# A minibinder against a Bola-like protein

The surface covered by the binder lay on a Bola-like protein from Saccharomycetales, where a helical stretch ran into a short loop and then a strand. It combined nonpolar side chains, basic residues and backbone groups available for hydrogen bonding.

Target sequence: MWKIAIRRYTTLGLDPAEKHIYDKLQKALDPKSLFVKDVSGGCGSMYAINIESKAFNGINVVKQHRLVNSILKDEISKWHGLQLVTKPVKD

Starting design, an 80-residue minibinder: MNEIFKEMKSFVKKNYSPKYEFKELSFLITNIILLNNIEIDEDDFSPAEKEFLKYFLKLVEENGSISEARKKLFSLLKKQ

Folding the sequences together gives this model.
């Protein structure tokens, strides 16, 4: 029982699919803040992502979203929904 | 009504490519335009993407729901 609970909380309280997405974005964009949540009830088909990164500074919101989409292209191809918020880093 | 879906089916078939992930574009449009009302610059989109944008927005309007429009889009993409 506790080993199953430890596995689900060993990294950041994220399940393995959420952790995969989180780690990929962390490596690619080095975000100031990053939130990843499966909003499909555990089915892994719909995600909410909120990400604040200096990588978004100086580019418009379309380019910000394209950047995230390009990093997660293979994952998004399997999804039925994505709620994405991107934010440049302010002073 | 079937006219928009028929036109979209023809457009998707004509413009199918690994580089044109219409699913990803539908998420981008939803998150920027439909949910957050952020104005976009047309120069950020290719001619094919602009045409998809027009079809997808019409599909949302006809269905009265982003979710239903996306379901119809995804059914079309699965048949490719």
């Amino acid at each position: 029982m506790w080993k199953i609970a430890i596995r689900r909380y060993t990294t950041l309280g994220l399940d393995p699919a959420e952790k995969h997405i989180y780690d990929k974005l962390q490596k690619a964009l080095d975000p100031k803040s990053l939130f990843v949540k499966d909003v499909s009830g555990g089915c892994g088909s719909m995600y909410a992502i909120n990400i604040e990164s200096k990588a978004f500074n100086g580019i418009n919101v379309v380019k910000q979203h394209r950047l995230v989409n390009s990093i997660l292209k293979d994952e998004i191809s399997k999804w039925h929904g994505l709620q994405l918020v991107t934010k440049p880093v302010k002073d | 009504m079937n006219e928009i879906f028929k036109e979209m089916k023809s457009f998707v078939k004509k413009n199918y490519s690994p580089k044109y992930e219409f699913k990803e574009l539908s998420f981008l449009i939803t998150n920027i335009i439909l949910l957050n009302n952020i104005e976009i610059d047309e120069d950020d989109f290719s001619p094919a993407e602009k045409e998809f944008l027009k079809y997808f927005l019409k599909l949302v309007e006809e269905n009265g729901s982003i979710s239903e429009a996306r379901k119809k889009l995804f059914s079309l993409l699965k048949k490719q």

All structures and binding outcomes here were computational predictions, and none was measured in an experiment. Each step applied its swaps to the working design, the best obtained up to that point, and was judged against it.

## The binder's second helix and its surroundings

The first step combined N31D, I32V and D43S. The binder's N31 had hydrogen-bonded to the backbone of target L82 and L84 and rested against Q83 and L84. I32 had contacted target V61, V62 and H65, while D43 had no lasting partner. There was reason to expect binding to be neither stronger nor weaker, and the swaps were not kept. D31 retained the bond to L84 but not to L82, V32 lost V62, and S43 stayed clear of the target. A new hydrogen bond from binder Y20 to target K73 may have offset these losses.

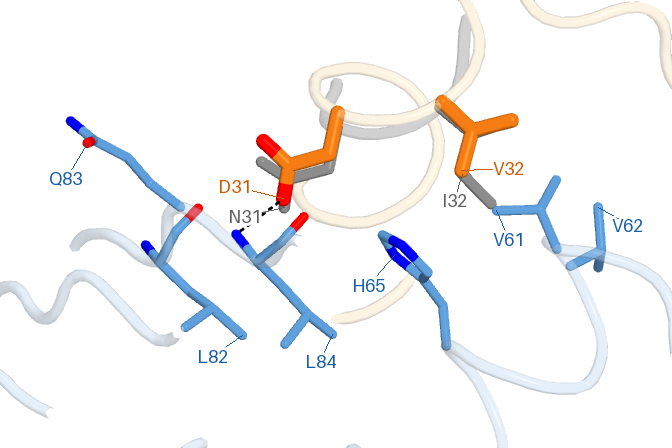
N31D and I32V near target V61, V62, H65 and L82 to L84, with old side chains gray, new ones orange and target residues blue. Dashes in these pictures mark polar contacts in a single prediction; only those that persist from model to model count as bonds in the text.

The next step made E21A, I32L and D44S. E21 had grazed target K73, and I32 had sat on V61, V62 and H65. D44, in a binder loop, had hydrogen-bonded to target N60, formed a salt bridge with K63, touched V62 and bonded to R66 through backbone. The resulting binder was predicted to grip less firmly and was set aside. It could not be placed reliably on the target. Loss of the aspartate's charge and a differently branched side chain at 32 were both plausible causes.

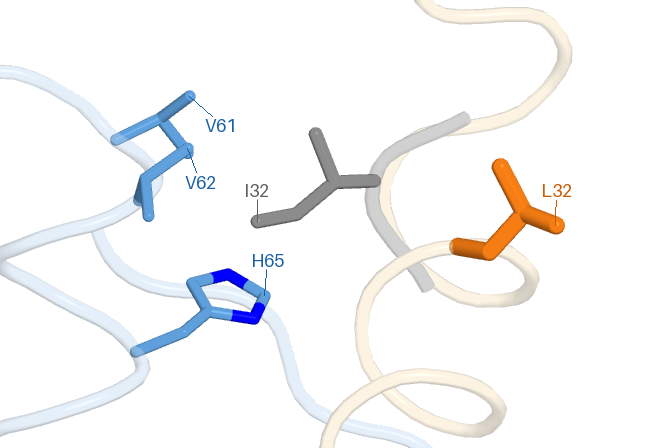
I32L, laid onto the earlier design's pose, beside target V61, V62 and H65.

E24L and N36E followed. The binder's E24 had lain against target I76, and N36 had made no persistent contact. The predicted effect on affinity was strongly detrimental, so the working design stood. No dependable complex emerged. Leucine might have seemed a natural partner for I76, but target K73 lay nearby and may have favored an acid.

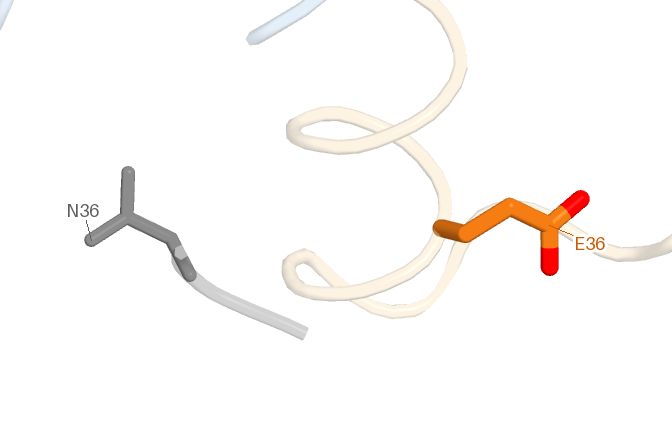
N36E, laid onto the earlier design's pose, with no target residue close enough to be drawn.

E21Q was then paired with I32L, again at the residues that had glanced off target K73 and packed against V61, V62 and H65. With these swapped in, the design ended up a much weaker binder in the model and was dropped. Its position on the target was uncertain. Leucine branches farther from the backbone than isoleucine and may have fitted poorly, although both steps containing it also removed the charge of E21.

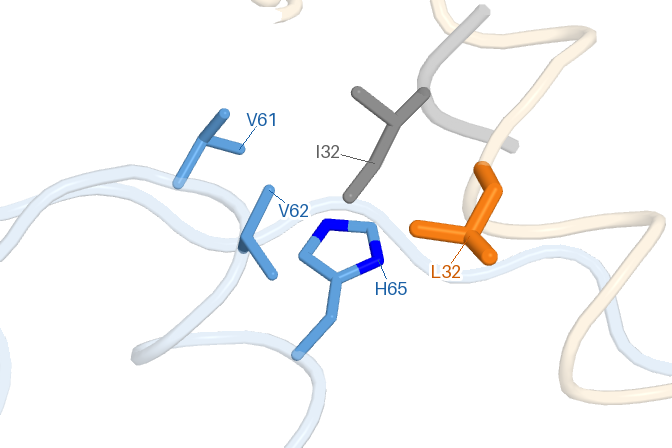
I32L from the E21Q pairing, laid onto the earlier design's pose, with target V61, V62 and H65.

## The flanks of the target helix and the H80 loop

Another step brought together E24L, D44G and V60A. E24 had touched target I76, D44 had engaged N60, V62, K63 and R66, and the binder's V60 had no regular partner. There was reason to expect far weaker binding, and none of the swaps was retained. The model settled on no clear arrangement. Acids had been removed at both ends of a basic surface, which probably spoiled the charge match.

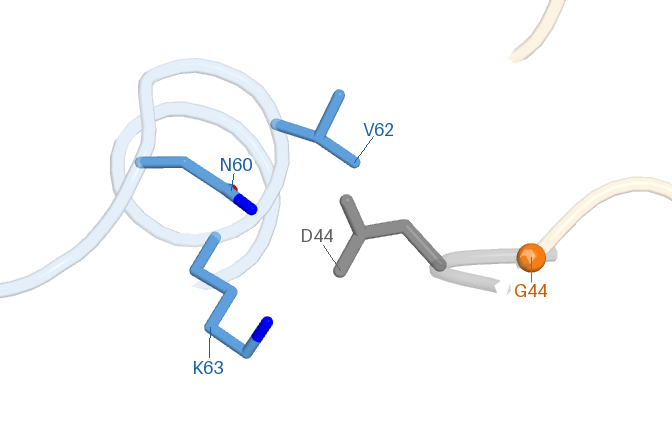
D44G, laid onto the earlier design's pose, near target N60, V62 and K63.

E21R, K23V and E24Y altered the beginning of the binder's second helix. E21 had brushed target K73, K23 had touched S77 and hydrogen-bonded to the backbone of S77 and W79, and E24 had met I76. The variant was computed to hold the target much less firmly and was discarded. No trustworthy pose was found. Valine could not supply lysine's hydrogen bonds, and an arginine near K73 may have added repulsion.

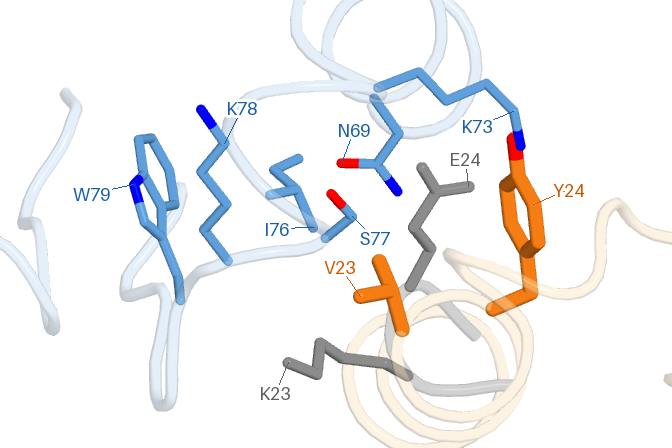
K23V and E24Y, laid onto the earlier design's pose, facing target N69, K73 and I76 to W79.

I32A, F45H and E49Q came next. I32 had covered target V61, V62 and H65, F45 had leaned on V62, and E49 had formed a salt bridge with R66. The modelled effect on affinity was severely detrimental, and the working design was unchanged. The complex was poorly defined, plausibly because the swaps stripped nonpolar cover from V62 while neutralizing the partner of R66.

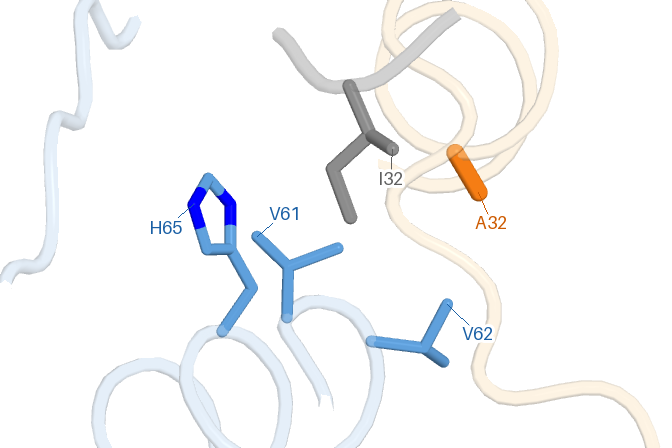
I32A, laid onto the earlier design's pose, opposite target V61, V62 and H65.

The following step made F27M, R70L and K78S. The binder's F27 had nestled among target I76, H80, G81 and L82, whereas its R70 and K78 had only skimmed H80. Once these were swapped in, predicted binding fell sharply, and they were not adopted. The binder lacked a reliable placement. Exchanging a rigid ring for flexible methionine was the likeliest cause, though this swap was never tried alone.

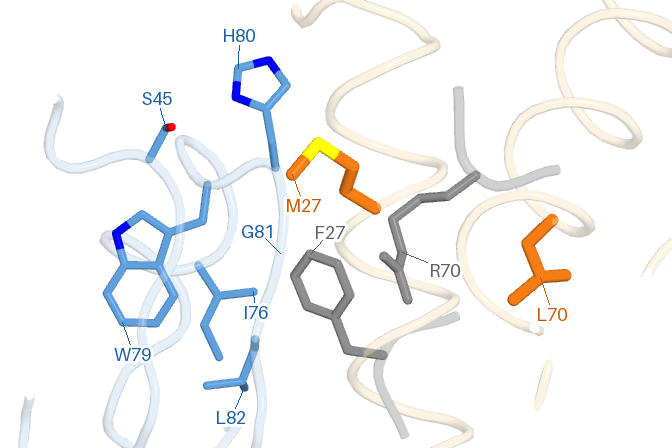
F27M and R70L, laid onto the earlier design's pose, around target I76 and W79 to L82.

## The end of the second helix, near target V61

S10A, I32V and L35Q were introduced together. Of the original residues, only I32 had consistently touched the target, at V61, V62 and H65. There was reason to expect stronger binding, and all three swaps entered the working design. V32 contacted V61 and H65, while A10 and Q35 had no stable partners, so the contacts did not explain the gain. Valine preserved isoleucine's branching near the backbone, and alanine may have steadied the first helix, but no single swap could be credited.

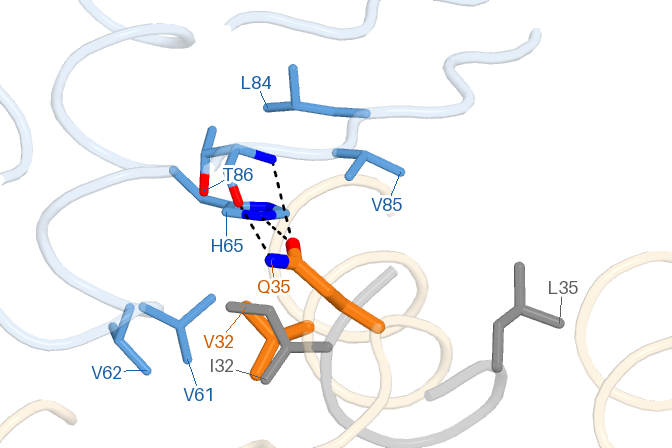
I32V and L35Q beside target V61, V62, H65 and L84 to T86.

N36E was then made alone, at a binder position without a lasting target contact. It yielded a binder predicted to grip more firmly and was carried forward. E36 also had no steady partner, though long-range attraction to the basic target was a possible explanation. The result suggested that E24L had been the harmful member of their earlier pairing, although the background had since changed.

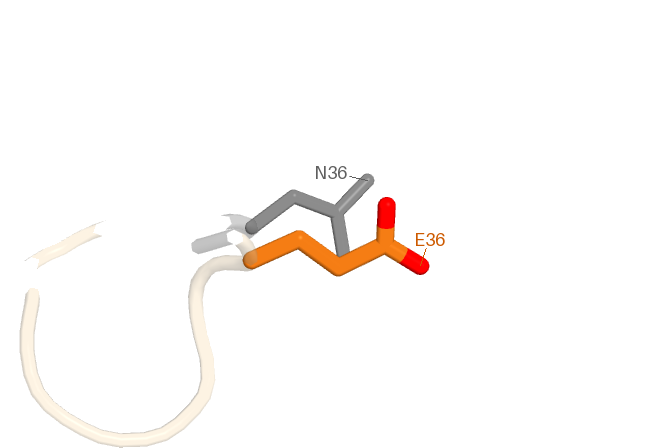
N36E, with the old binder laid onto the new pose and no target residue near enough to be drawn.

## Around target R66

E49Y replaced the glutamate in the binder's third helix that had formed a salt bridge with target R66. The expected effect on affinity was highly detrimental, and E49 was retained. The variant found no well-defined position. As with the earlier glutamine, the negative charge was gone, suggesting that R66 needed an acidic partner that an aromatic ring could not replace.

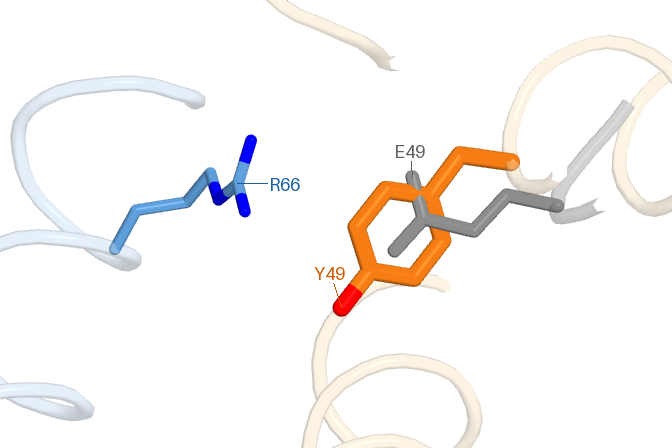
E49Y next to target R66.

D44M changed the loop aspartate that had engaged target N60, V62, K63 and R66. With methionine swapped in, the design became a far weaker binder by prediction and was rejected. M44 rested on N60 and V62, but the hydrogen bonds and salt bridge disappeared. Farther away, binder Y20 lost target N69 and S70, and K23 lost its packing on S77. Nonpolar contact apparently could not substitute for the aspartate's polar interactions.

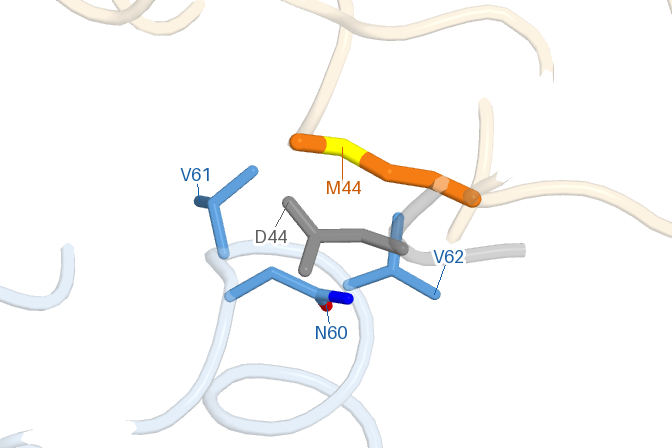
D44M, with the old binder laid onto the new pose, near target N60, V61 and V62.

L28I altered a binder leucine that had lain across target H65 and R66. There was reason to expect weaker binding, so L28 stayed. I28 reached only R66, binder Y20 lost N69 and S70, and K23 no longer pressed on W79. Branching closer to the backbone probably shortened the reach toward H65 and may have shifted the helix.

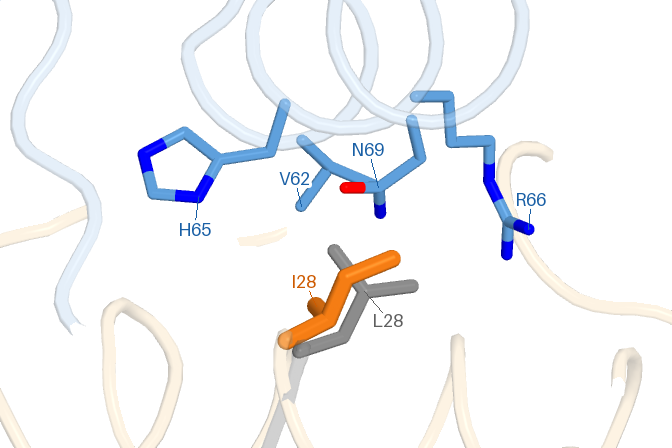
L28I among target V62, H65, R66 and N69.

## The fourth helix and the periphery of the site

L77I and K78G changed two residues of the binder's fourth helix that had made only marginal contact with target H80. The resulting binder was modelled as gripping more firmly, and both swaps joined the working design. I77 now packed against H80, while G78 remained marginal. Binder E24 gained a salt bridge with target K73, F27 reached W79 and V32 regained V62, although Y20 lost N69 and S70. The binder seemed to have settled differently, but the two swaps' contributions could not be separated.

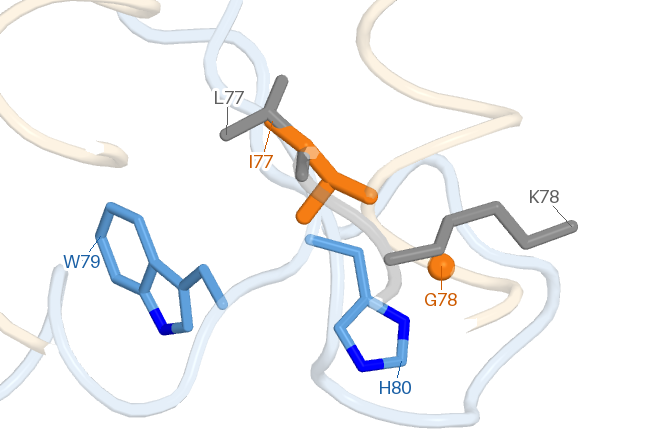
L77I and K78G by target W79 and H80.

D44G was next tested alone. In this background D44 had hydrogen-bonded to target N60, touched N60 and V62, and bonded to R66 through backbone. The computed effect on affinity was markedly detrimental, and the aspartate was kept. G44 preserved only the bond to R66. Binder Y20 gained contacts with target N69, K73 and I76, but the K23–W79, E24–K73 and Q35–H65 pairings (binder residue first) were lost. Together with the serine and methionine variants, this suggested that the carboxylate anchored the loop.

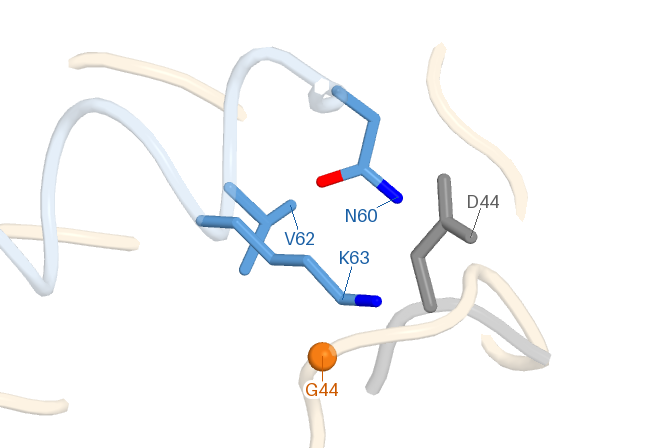
D44G beside target N60, V62 and K63.

K9L, E24L and N31D were then combined. K9 had no regular target contact, E24 had paired with target K73, and N31 had bonded to the backbone of L82 and L84. Swapping these in left a much weaker predicted binder, which was not pursued. No convincing pose resulted. Since N31D had appeared in a neutral step, suspicion fell on the lost salt bridge, though K9L might also have contributed.

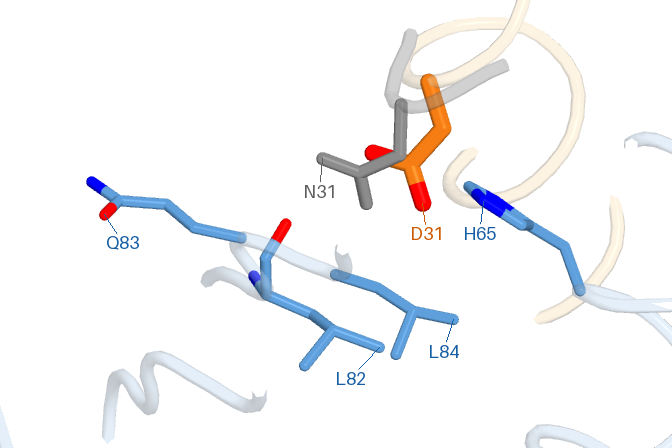
N31D near target H65, L82, Q83 and L84.

F45K replaced the binder's loop phenylalanine, which had rested on target V62. There was reason to expect far weaker binding, and F45 remained. The model could not place the variant with confidence. Like histidine before it, lysine offered poorer nonpolar cover for V62, and it probably also brought a positive charge close to R66.

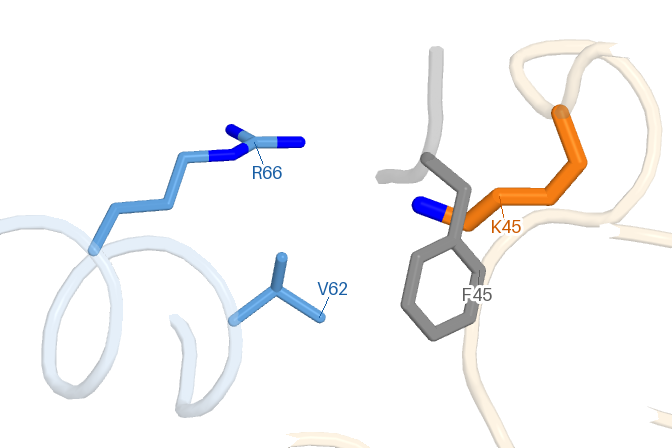
F45K, laid onto the earlier design's pose, near target V62 and R66.

## The interface as a whole

The best design carried S10A, I32V, L35Q, N36E, L77I and K78G. It was predicted to bind far better than the starting design, with a confidently modelled interface.

Final sequence: MNEIFKEMKAFVKKNYSPKYEFKELSFLITNVILQENIEIDEDDFSPAEKEFLKYFLKLVEENGSISEARKKLFSLIGKQ

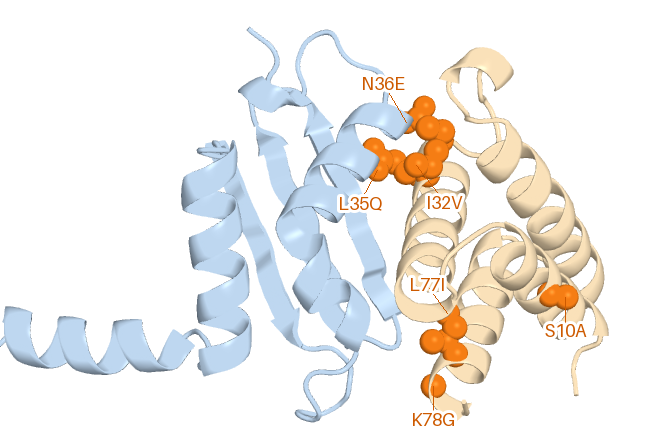
The final complex, with the target pale blue, the binder pale orange and side chains that differ from the start shown as orange spheres.

The predictions favored a nonpolar center flanked by acids. Single swaps gave the clearest support for the binder's aspartate at 44 beside target N60, glutamate at 49 opposite R66, phenylalanine at 45 over V62, and leucine at 28 across H65 and R66. Glutamate at 36 also helped, and it rested on target V61 in the final complex.

Evidence from combined swaps pointed to a β-branched residue at binder position 32, an aromatic ring at 27 against target I76 and W79 to L82, an acid at 24 near K73, and lysine at 23 for the backbone of S77 and W79. In the final model, binder N31 and Q35 hydrogen-bonded along the target strand, while R70, F74 and I77 covered Q83, L82 and H80, respectively. The changes the predictions disfavored most consistently were removing the acids at 24, 44 and 49, thinning the nonpolar cover of target V62, and exchanging leucine and isoleucine at 28 or 32.